Acidic, basic and nonpolar side chains lie close together at this site on the archaeal MJ1316 RNA cyclic group end recognition domain-containing protein. An antibody Fv therefore faced the problem of covering hydrophobic surface while accommodating charges of both signs. All structures and binding effects described here were computed, and none was measured.

Target sequence: MISCLNILNRIRHDKNLNKEEYLIYYLDNIDKRLIEIKFNEVKEISKNFISLEDKEIPIHRIKEIRRKEELIWKR

Starting Fv: VH: QVQLQESGPGLVKPSQTLSLSCTVSGGSIPDSVYYYSWIRQYPGKGLEWIGYILNDGYTNYNPSLKSRITISQHTSENQFSLKLNSVTVADTAVYYCARKVFDISTGTYSEIWGQGTMVTVSS VL: QSVLTQPPSASGSPGQSVTISCTGTSSGFRPGAYFSWYQHHPGKAPKLIISENNKRQSGVPDRFSGSKSGNTASLTVSGLQAEDEAEYYCSSVGIGFTTVFGGGTKLTVL

Predicted structure:
Amino acid sequence: MISCLNILNRIRHDKNLNKEEYLIYYLDNIDKRLIEIKFNEVKEISKNFISLEDKEIPIHRIKEIRRKEELIWKR
Amino acid sequence: QVQLQESGPGLVKPSQTLSLSCTVSGGSIPDSVYYYSWIRQYPGKGLEWIGYILNDGYTNYNPSLKSRITISQHTSENQFSLKLNSVTVADTAVYYCARKVFDISTGTYSEIWGQGTMVTVSS
Amino acid sequence: QSVLTQPPSASGSPGQSVTISCTGTSSGFRPGAYFSWYQHHPGKAPKLIISENNKRQSGVPDRFSGSKSGNTASLTVSGLQAEDEAEYYCSSVGIGFTTVFGGGTKLTVL
């Protein structure tokens, strides 16, 4: 399976893909729950983090990526 | 052309384990997610999803069957399998395998089913 | 047990249009989930004909169309032909991102 970073970069840069269809799920260490974020909220992708408007999320805390609810990547 | 074919015993006695295989013929697509699914149809009734396994080994099962199901991949043999433990006559059905592919490069899905195999649970 | 409700049967004459509904219940169905439609001729493999509410699959005639309003999906078969006589199943996403099917609709061409 292709890496999380590769999928994230593909969705961000490929104009044939509709970013609005993709959801990212990361683990909240406090509540031990997956938190859903829309791909459209992602401002930057680096080797170790994704950046939102008001926070950064470590790549290793991303557990699932889904397109229209279908799982396309999982840790 | 991709084709799927179910194989396994047509008759299983109550309390035994039902074991089915699905042979997948056809090549793989780079940058793709593969969903290998089992679905069944009761006599005179509708379809029931059993579960799937991804090409990375992740499984998702129907909660009503989860305690009895194992879906496994056998990648070197181009096969995936279903084991259903402790069967009863209520498990009598036509069993289908299916493959869904999400092509990440195009953002598109394709899906194909096998022809199905009848399994009867009877003493 | 189905968390998606379909009528058990539908019928129409050649050339007419028929619509089959599929409604998600409040339990076991994810609100806002996408619907798919399958055509199943007895003795053959089920065939995905509509995905993502309204996306017609390759090789499916234009006379098949899908739509969604709220928790209800609809499959419309216009210009009804004899080969359209089949069972039609809707599917969608349930709790835990599982797949759920409707009970099926037997379409008869009169």

Residues are numbered sequentially along each chain, without an antibody numbering scheme. At the start, salt bridges joined VH D31 to target R10, VH K100 to target E70, VL R30 to target E69, and VL E52 to target R67 and K68. The VH loops also covered target I7, L71 and I72.

## Trial 1

Combining VH Y35F in CDR-H1 with VH S105W in CDR-H3 was predicted to be harmful. The tyrosine had rested on target L71 and hydrogen-bonded to its backbone, while the serine had grazed target R10 and D14. The variant could not be placed reliably, so neither the missing hydroxyl nor the added bulk could be singled out.

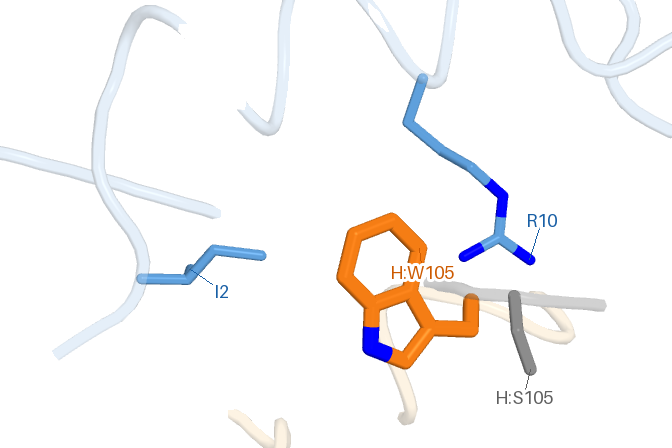
VH S105W beside target I2 and R10, with the old side chain in gray, the new one in orange and target residues in blue. Throughout, dashed lines are the polar contacts of just the one model drawn; the text goes by what most predictions agree on, which may be fewer bonds.

## Trial 2

VL G32R in CDR-L1 left predicted affinity about the same. Where glycine had only brushed target E69, arginine formed salt bridges with target E36 and E69. These gains may have been offset as VL E52 neared the similarly charged target E21 and VH Y35 lost its packing against target L71. The mutation was not kept.

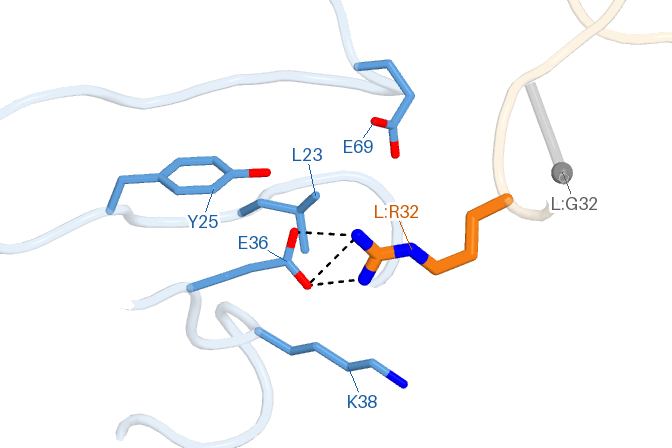
VL G32R with target L23, Y25, E36, K38 and E69.

## Trial 3

Together, VH I104Y in CDR-H3 and VL F97K in CDR-L3 were predicted to be harmless, but no improvement. The tyrosine kept isoleucine's contact with target I7 and reached target I72, hydrogen-bonding to its backbone. The lysine lost phenylalanine's contact with target E69 and set a positive charge beside target R66, and the VH D31 salt bridge disappeared. Opposing effects may have cancelled, and neither mutation was retained.

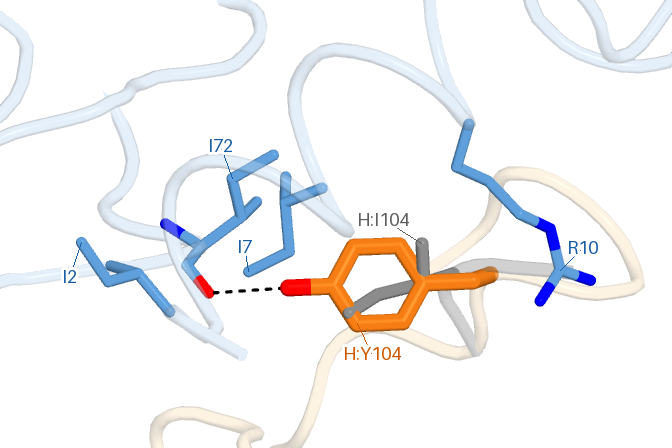
VH I104Y among target I2, I7, R10 and I72.

## Trial 4

With VH Y109F in CDR-H3, predicted affinity fell. The tyrosine had lain against target R67 and E70, whereas the variant gave no dependable binding geometry. Only a hydroxyl was removed, suggesting that a polar tip suited these charged neighbours.

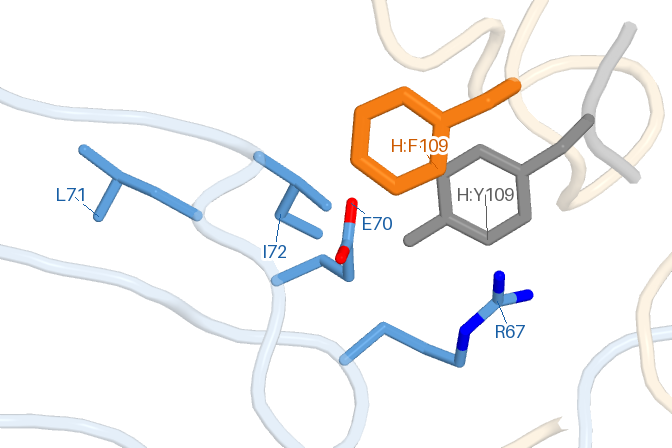
VH Y109F with target R67, E70, L71 and I72.

## Trial 5

The CDR-L1 mutations VL R30P and VL Y34D were jointly predicted to be harmful. The arginine had paired with target E69 and the tyrosine had leaned on target K68. Proline cannot form a salt bridge and aspartate offers no aromatic face, but the variant's placement was too uncertain to establish a cause. The starting Fv remained the best design so far.

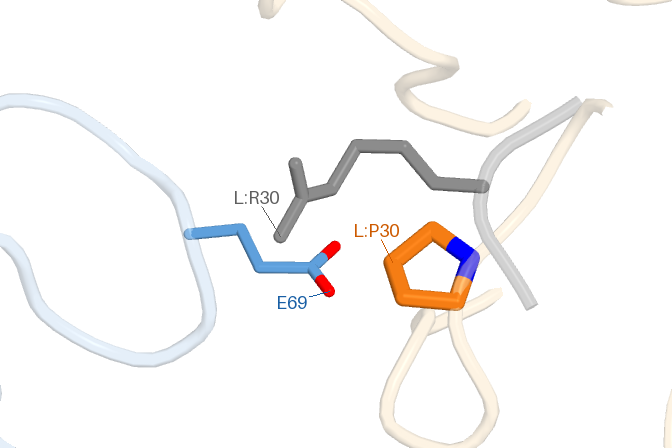
VL R30P near target E69, with the variant superimposed on the earlier design's pose.

## Trial 6

When VH S32F in CDR-H1 was paired with VH G107N in CDR-H3, predicted affinity rose. The serine had made no lasting contact, and the glycine only glancing ones. Phenylalanine now met target I2 and asparagine met target L17. VH D31 exchanged target R10 for target M1 and I2, while VH L54 and Y58 left target L71. The added packing plausibly outweighed the losses, and both mutations were carried forward.

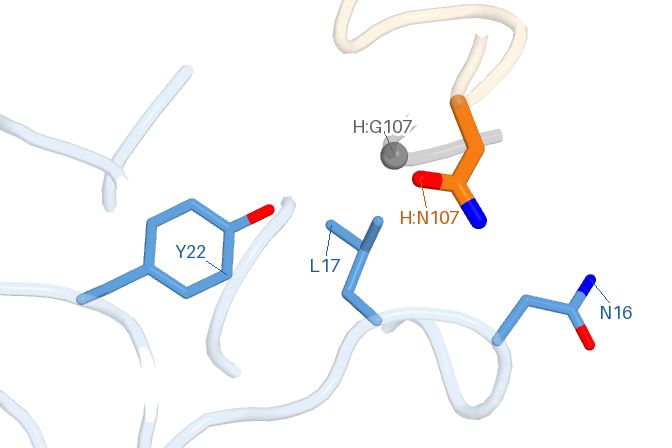
VH G107N beside target N16, L17 and Y22.

## Trial 7

Adding VH D56S in CDR-H2 and VH T106R in CDR-H3 was predicted to be helpful. Serine gave up the salt bridge that aspartate had by then formed with target K74, and neither threonine nor arginine engaged the target consistently. VL Y34 gained contact with target E69, but the contacts did not readily explain the improvement. This became the best design so far.

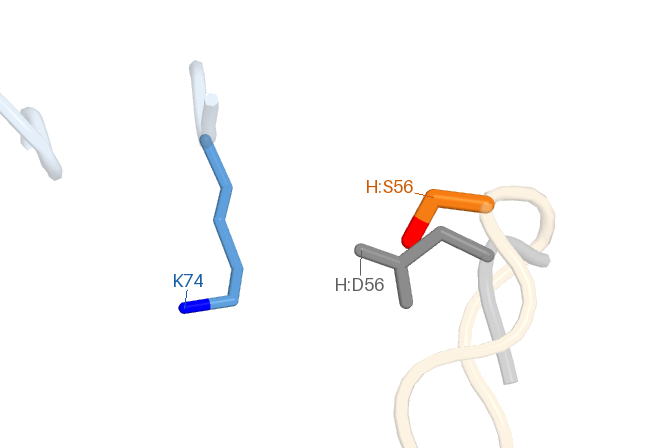
VH D56S near target K74.

## Trial 8

VH Y35H in CDR-H1, together with VH K100Y in CDR-H3, made predicted affinity fall. Histidine did not maintain the hold on target L71, and the new tyrosine merely skimmed target K15 in a different binding orientation. Losing the lysine's salt bridge to target E70 was a plausible cost, although the mutations were not tested separately.

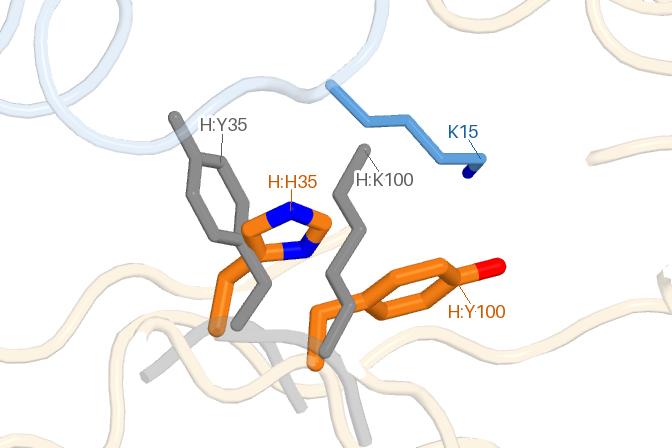
VH Y35H and VH K100Y with target K15, the old binder superimposed on the new pose.

## Trial 9

With VH Y35S alone, predicted affinity rose greatly, and the mutation was kept. Serine replaced neither the tyrosine's packing nor its hydrogen bond at target L71. Instead the Fv shifted: VH D31 left target M1 and I2 to form a salt bridge and a hydrogen bond with target R10, and VH F32 reached target I7.

Removing the ring may have let CDR-H1 settle more favorably. The earlier phenylalanine and histidine both retained a ring, which fits this reading, although each came with another mutation.

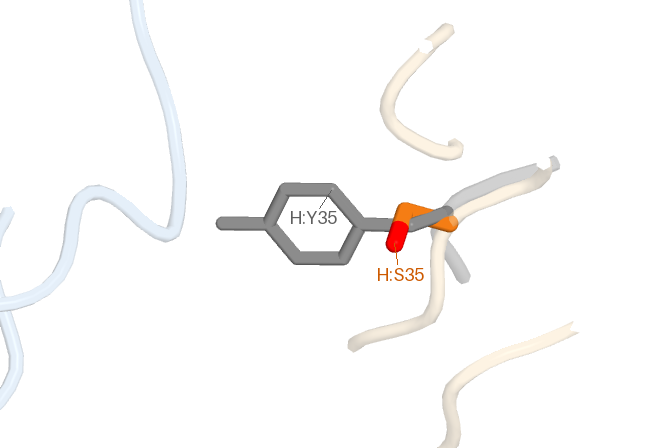
VH Y35S, with the old binder superimposed on the new pose and no target residue near enough to draw.

## Trial 10

VH F102L in CDR-H3 was predicted to be very harmful. Phenylalanine had spanned target L17 and R67, but leucine reached only the arginine. Despite new contacts elsewhere, VH D31 lost its salt bridge and VH V33 left target I7 and I72. The broad ring probably helped to seat the neighbouring loop as well as its own.

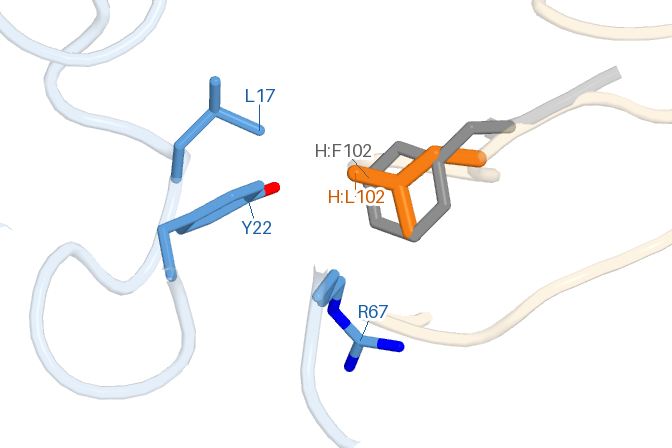
VH F102L with target L17, Y22 and R67.

## Trial 11

After VL A33K in CDR-L1 and VL K55W in CDR-L2, predicted affinity fell sharply. The new lysine, like alanine, stayed at the fringe of target E69. Tryptophan removed a positive charge near target R67 and K68 but made little contact itself. The Fv shifted, separating VH D31 from target R10 and VH F32 from target I7, which may have outweighed any relief of repulsion.

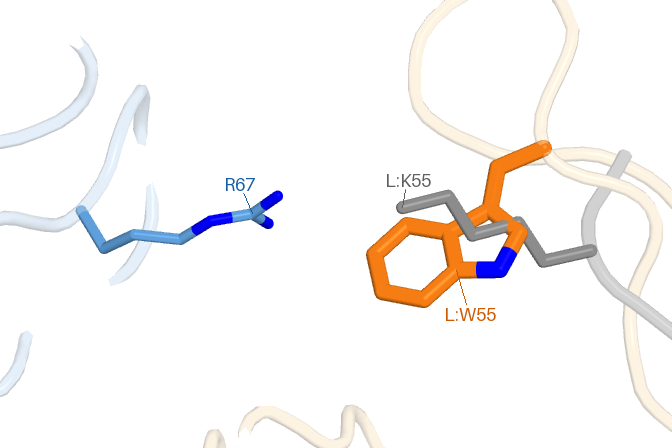
VL K55W beside target R67.

## Trial 12

VH N107K in CDR-H3 brought a large fall in predicted affinity. In the best design so far, asparagine hydrogen-bonded to target E21 and, through its own backbone, to target R67. Lysine only grazed target N16, and the Fv moved, detaching VH D31 from target R10. A long cationic side chain apparently could not reproduce the short amide's geometry, even with a glutamate nearby.

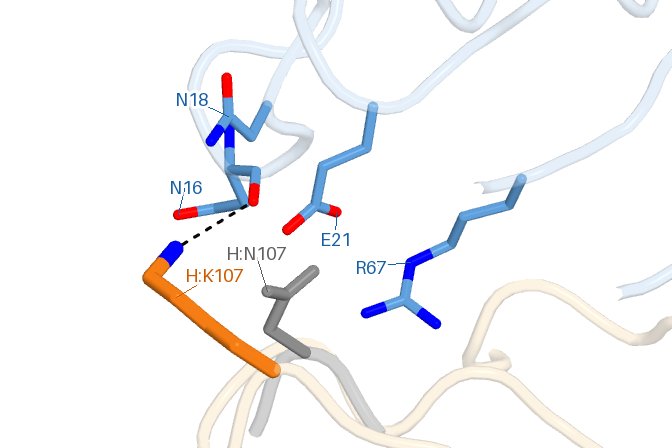
VH N107K with target N16, N18, E21 and R67.

## Trial 13

VH N55L in CDR-H2 with VH I104H in CDR-H3 left predicted affinity essentially unchanged. Leucine preserved both the packing and the main-chain hydrogen bond with target I2, a bond that needs no particular side chain. Histidine held target N16 but lost target L17. New contacts from VH F32 and Y34 to target Y22 may have compensated for losses at target R10 and I7. The pair was not adopted.

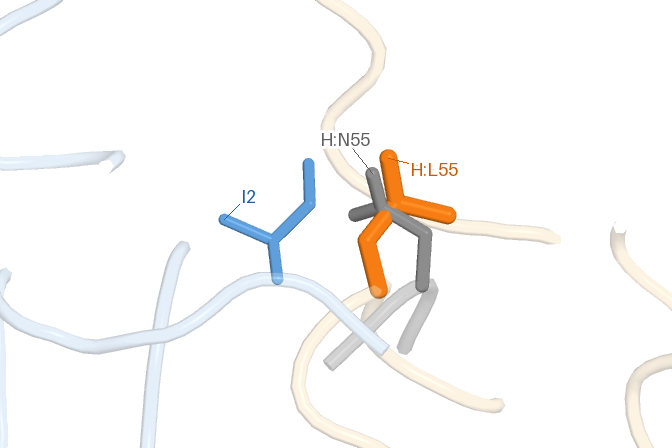
VH N55L next to target I2.

## Trial 14

The CDR-H3 pair VH I104L and VH N107G was predicted to be strongly harmful. Isoleucine's fit against target N16 and L17 loosened to marginal contact with leucine, and returning to glycine removed the hydrogen bonds to target E21 and R67. Altered branching, loss of the amide or greater loop flexibility could each have contributed.

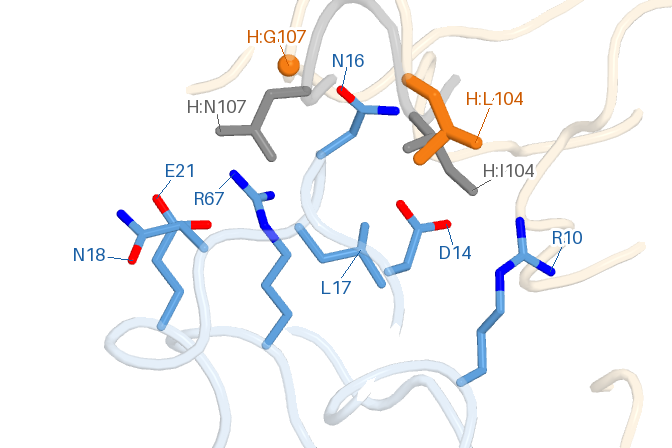
VH I104L and VH N107G with target R10, D14, N16, L17, N18, E21 and R67.

## Trial 15

With VH S56L in CDR-H2 and VH N107T in CDR-H3, predicted affinity fell steeply. Leucine traded serine's contact with target W73 for target M1 and K74. Threonine lay against target L17 without asparagine's hydrogen bonds, and a shift drew VH D31 away from target R10. The new nonpolar contacts seemed a poor substitute for the polar ones.

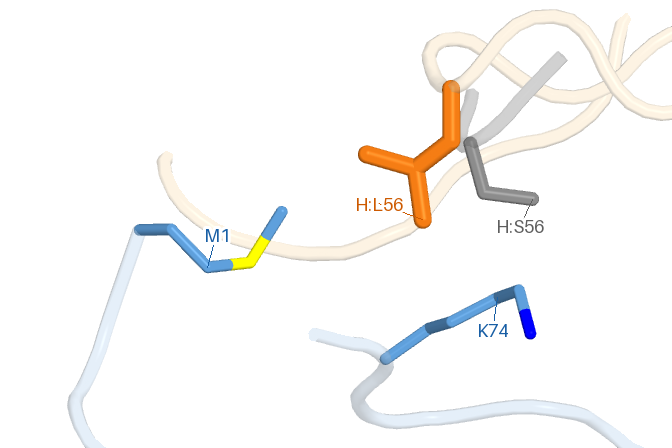
VH S56L with target M1 and K74, the old binder superimposed on the new pose.

## Trial 16

VH F32I in CDR-H1 plus VL R30Q in CDR-L1 was predicted to be harmful. Isoleucine kept phenylalanine's contacts with target R10 and L17 but missed target I7. Glutamine removed a positive charge near target R66 at the expense of the salt bridge to target E69. Either could have mattered, as could the departure of VH V33 and L54 from target I72.

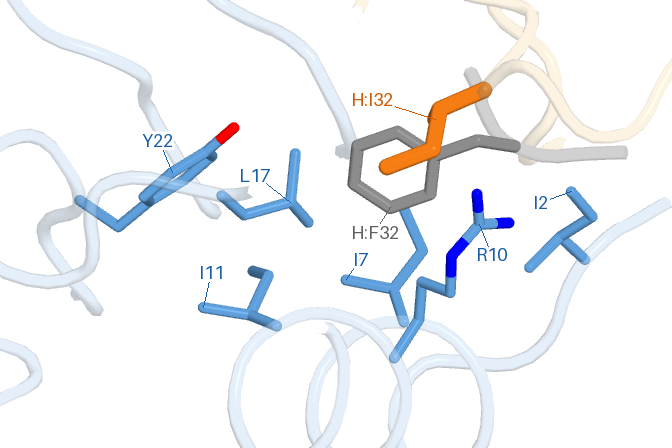
VH F32I among target I2, I7, R10, I11, L17 and Y22.

## The resulting design

The best design overall came from trial 9 and carried VH S32F, Y35S, D56S, T106R and G107N, with VL unchanged. Its predicted affinity was far above that of the start, and its interface was modelled with confidence.

Final Fv: VH: QVQLQESGPGLVKPSQTLSLSCTVSGGSIPDFVYSYSWIRQYPGKGLEWIGYILNSGYTNYNPSLKSRITISQHTSENQFSLKLNSVTVADTAVYYCARKVFDISRNTYSEIWGQGTMVTVSS VL: QSVLTQPPSASGSPGQSVTISCTGTSSGFRPGAYFSWYQHHPGKAPKLIISENNKRQSGVPDRFSGSKSGNTASLTVSGLQAEDEAEYYCSSVGIGFTTVFGGGTKLTVL

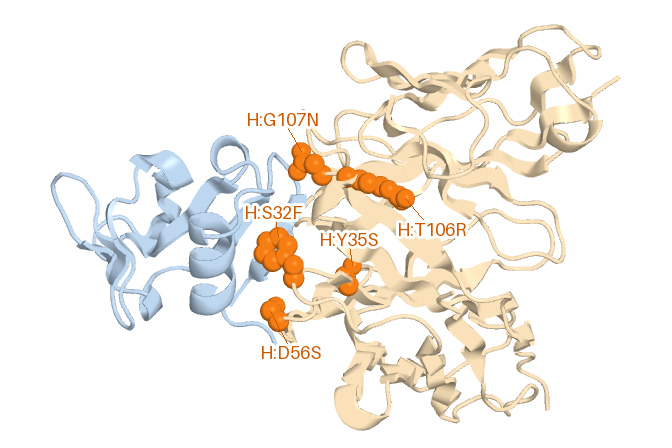
The whole final complex, with the target in pale blue, the binder in pale orange and side chains that differ from the start as orange spheres.

## What the target asks of a binder

The predictions favored a small side chain, serine, at VH 35, an aromatic ring at VH 102 across target L17 and R67, and asparagine at VH 107 for hydrogen bonds to target E21 and R67. They also favored tyrosine at VH 109, which ultimately hydrogen-bonded to target E70. Single mutations supported each of these preferences.

Less direct evidence favored phenylalanine at VH 32 and hydrophobic residues at VH 33 and 54, together covering target I7, L17, I72 and W73. Complementary charges surrounded this patch: VH D31 with target R10, VH K100 with target E70, VL R30 with target E69, and VL E52 with target R67 and K68. VH 55, bonded through its backbone, appeared more tolerant.

The predictions argued against shrinking VH F102, replacing VH N107 or removing the hydroxyl of VH Y109. Adding salt bridges or removing a repulsive charge did not ensure a gain, so each mutation is best judged by how the whole Fv is predicted to sit afterwards.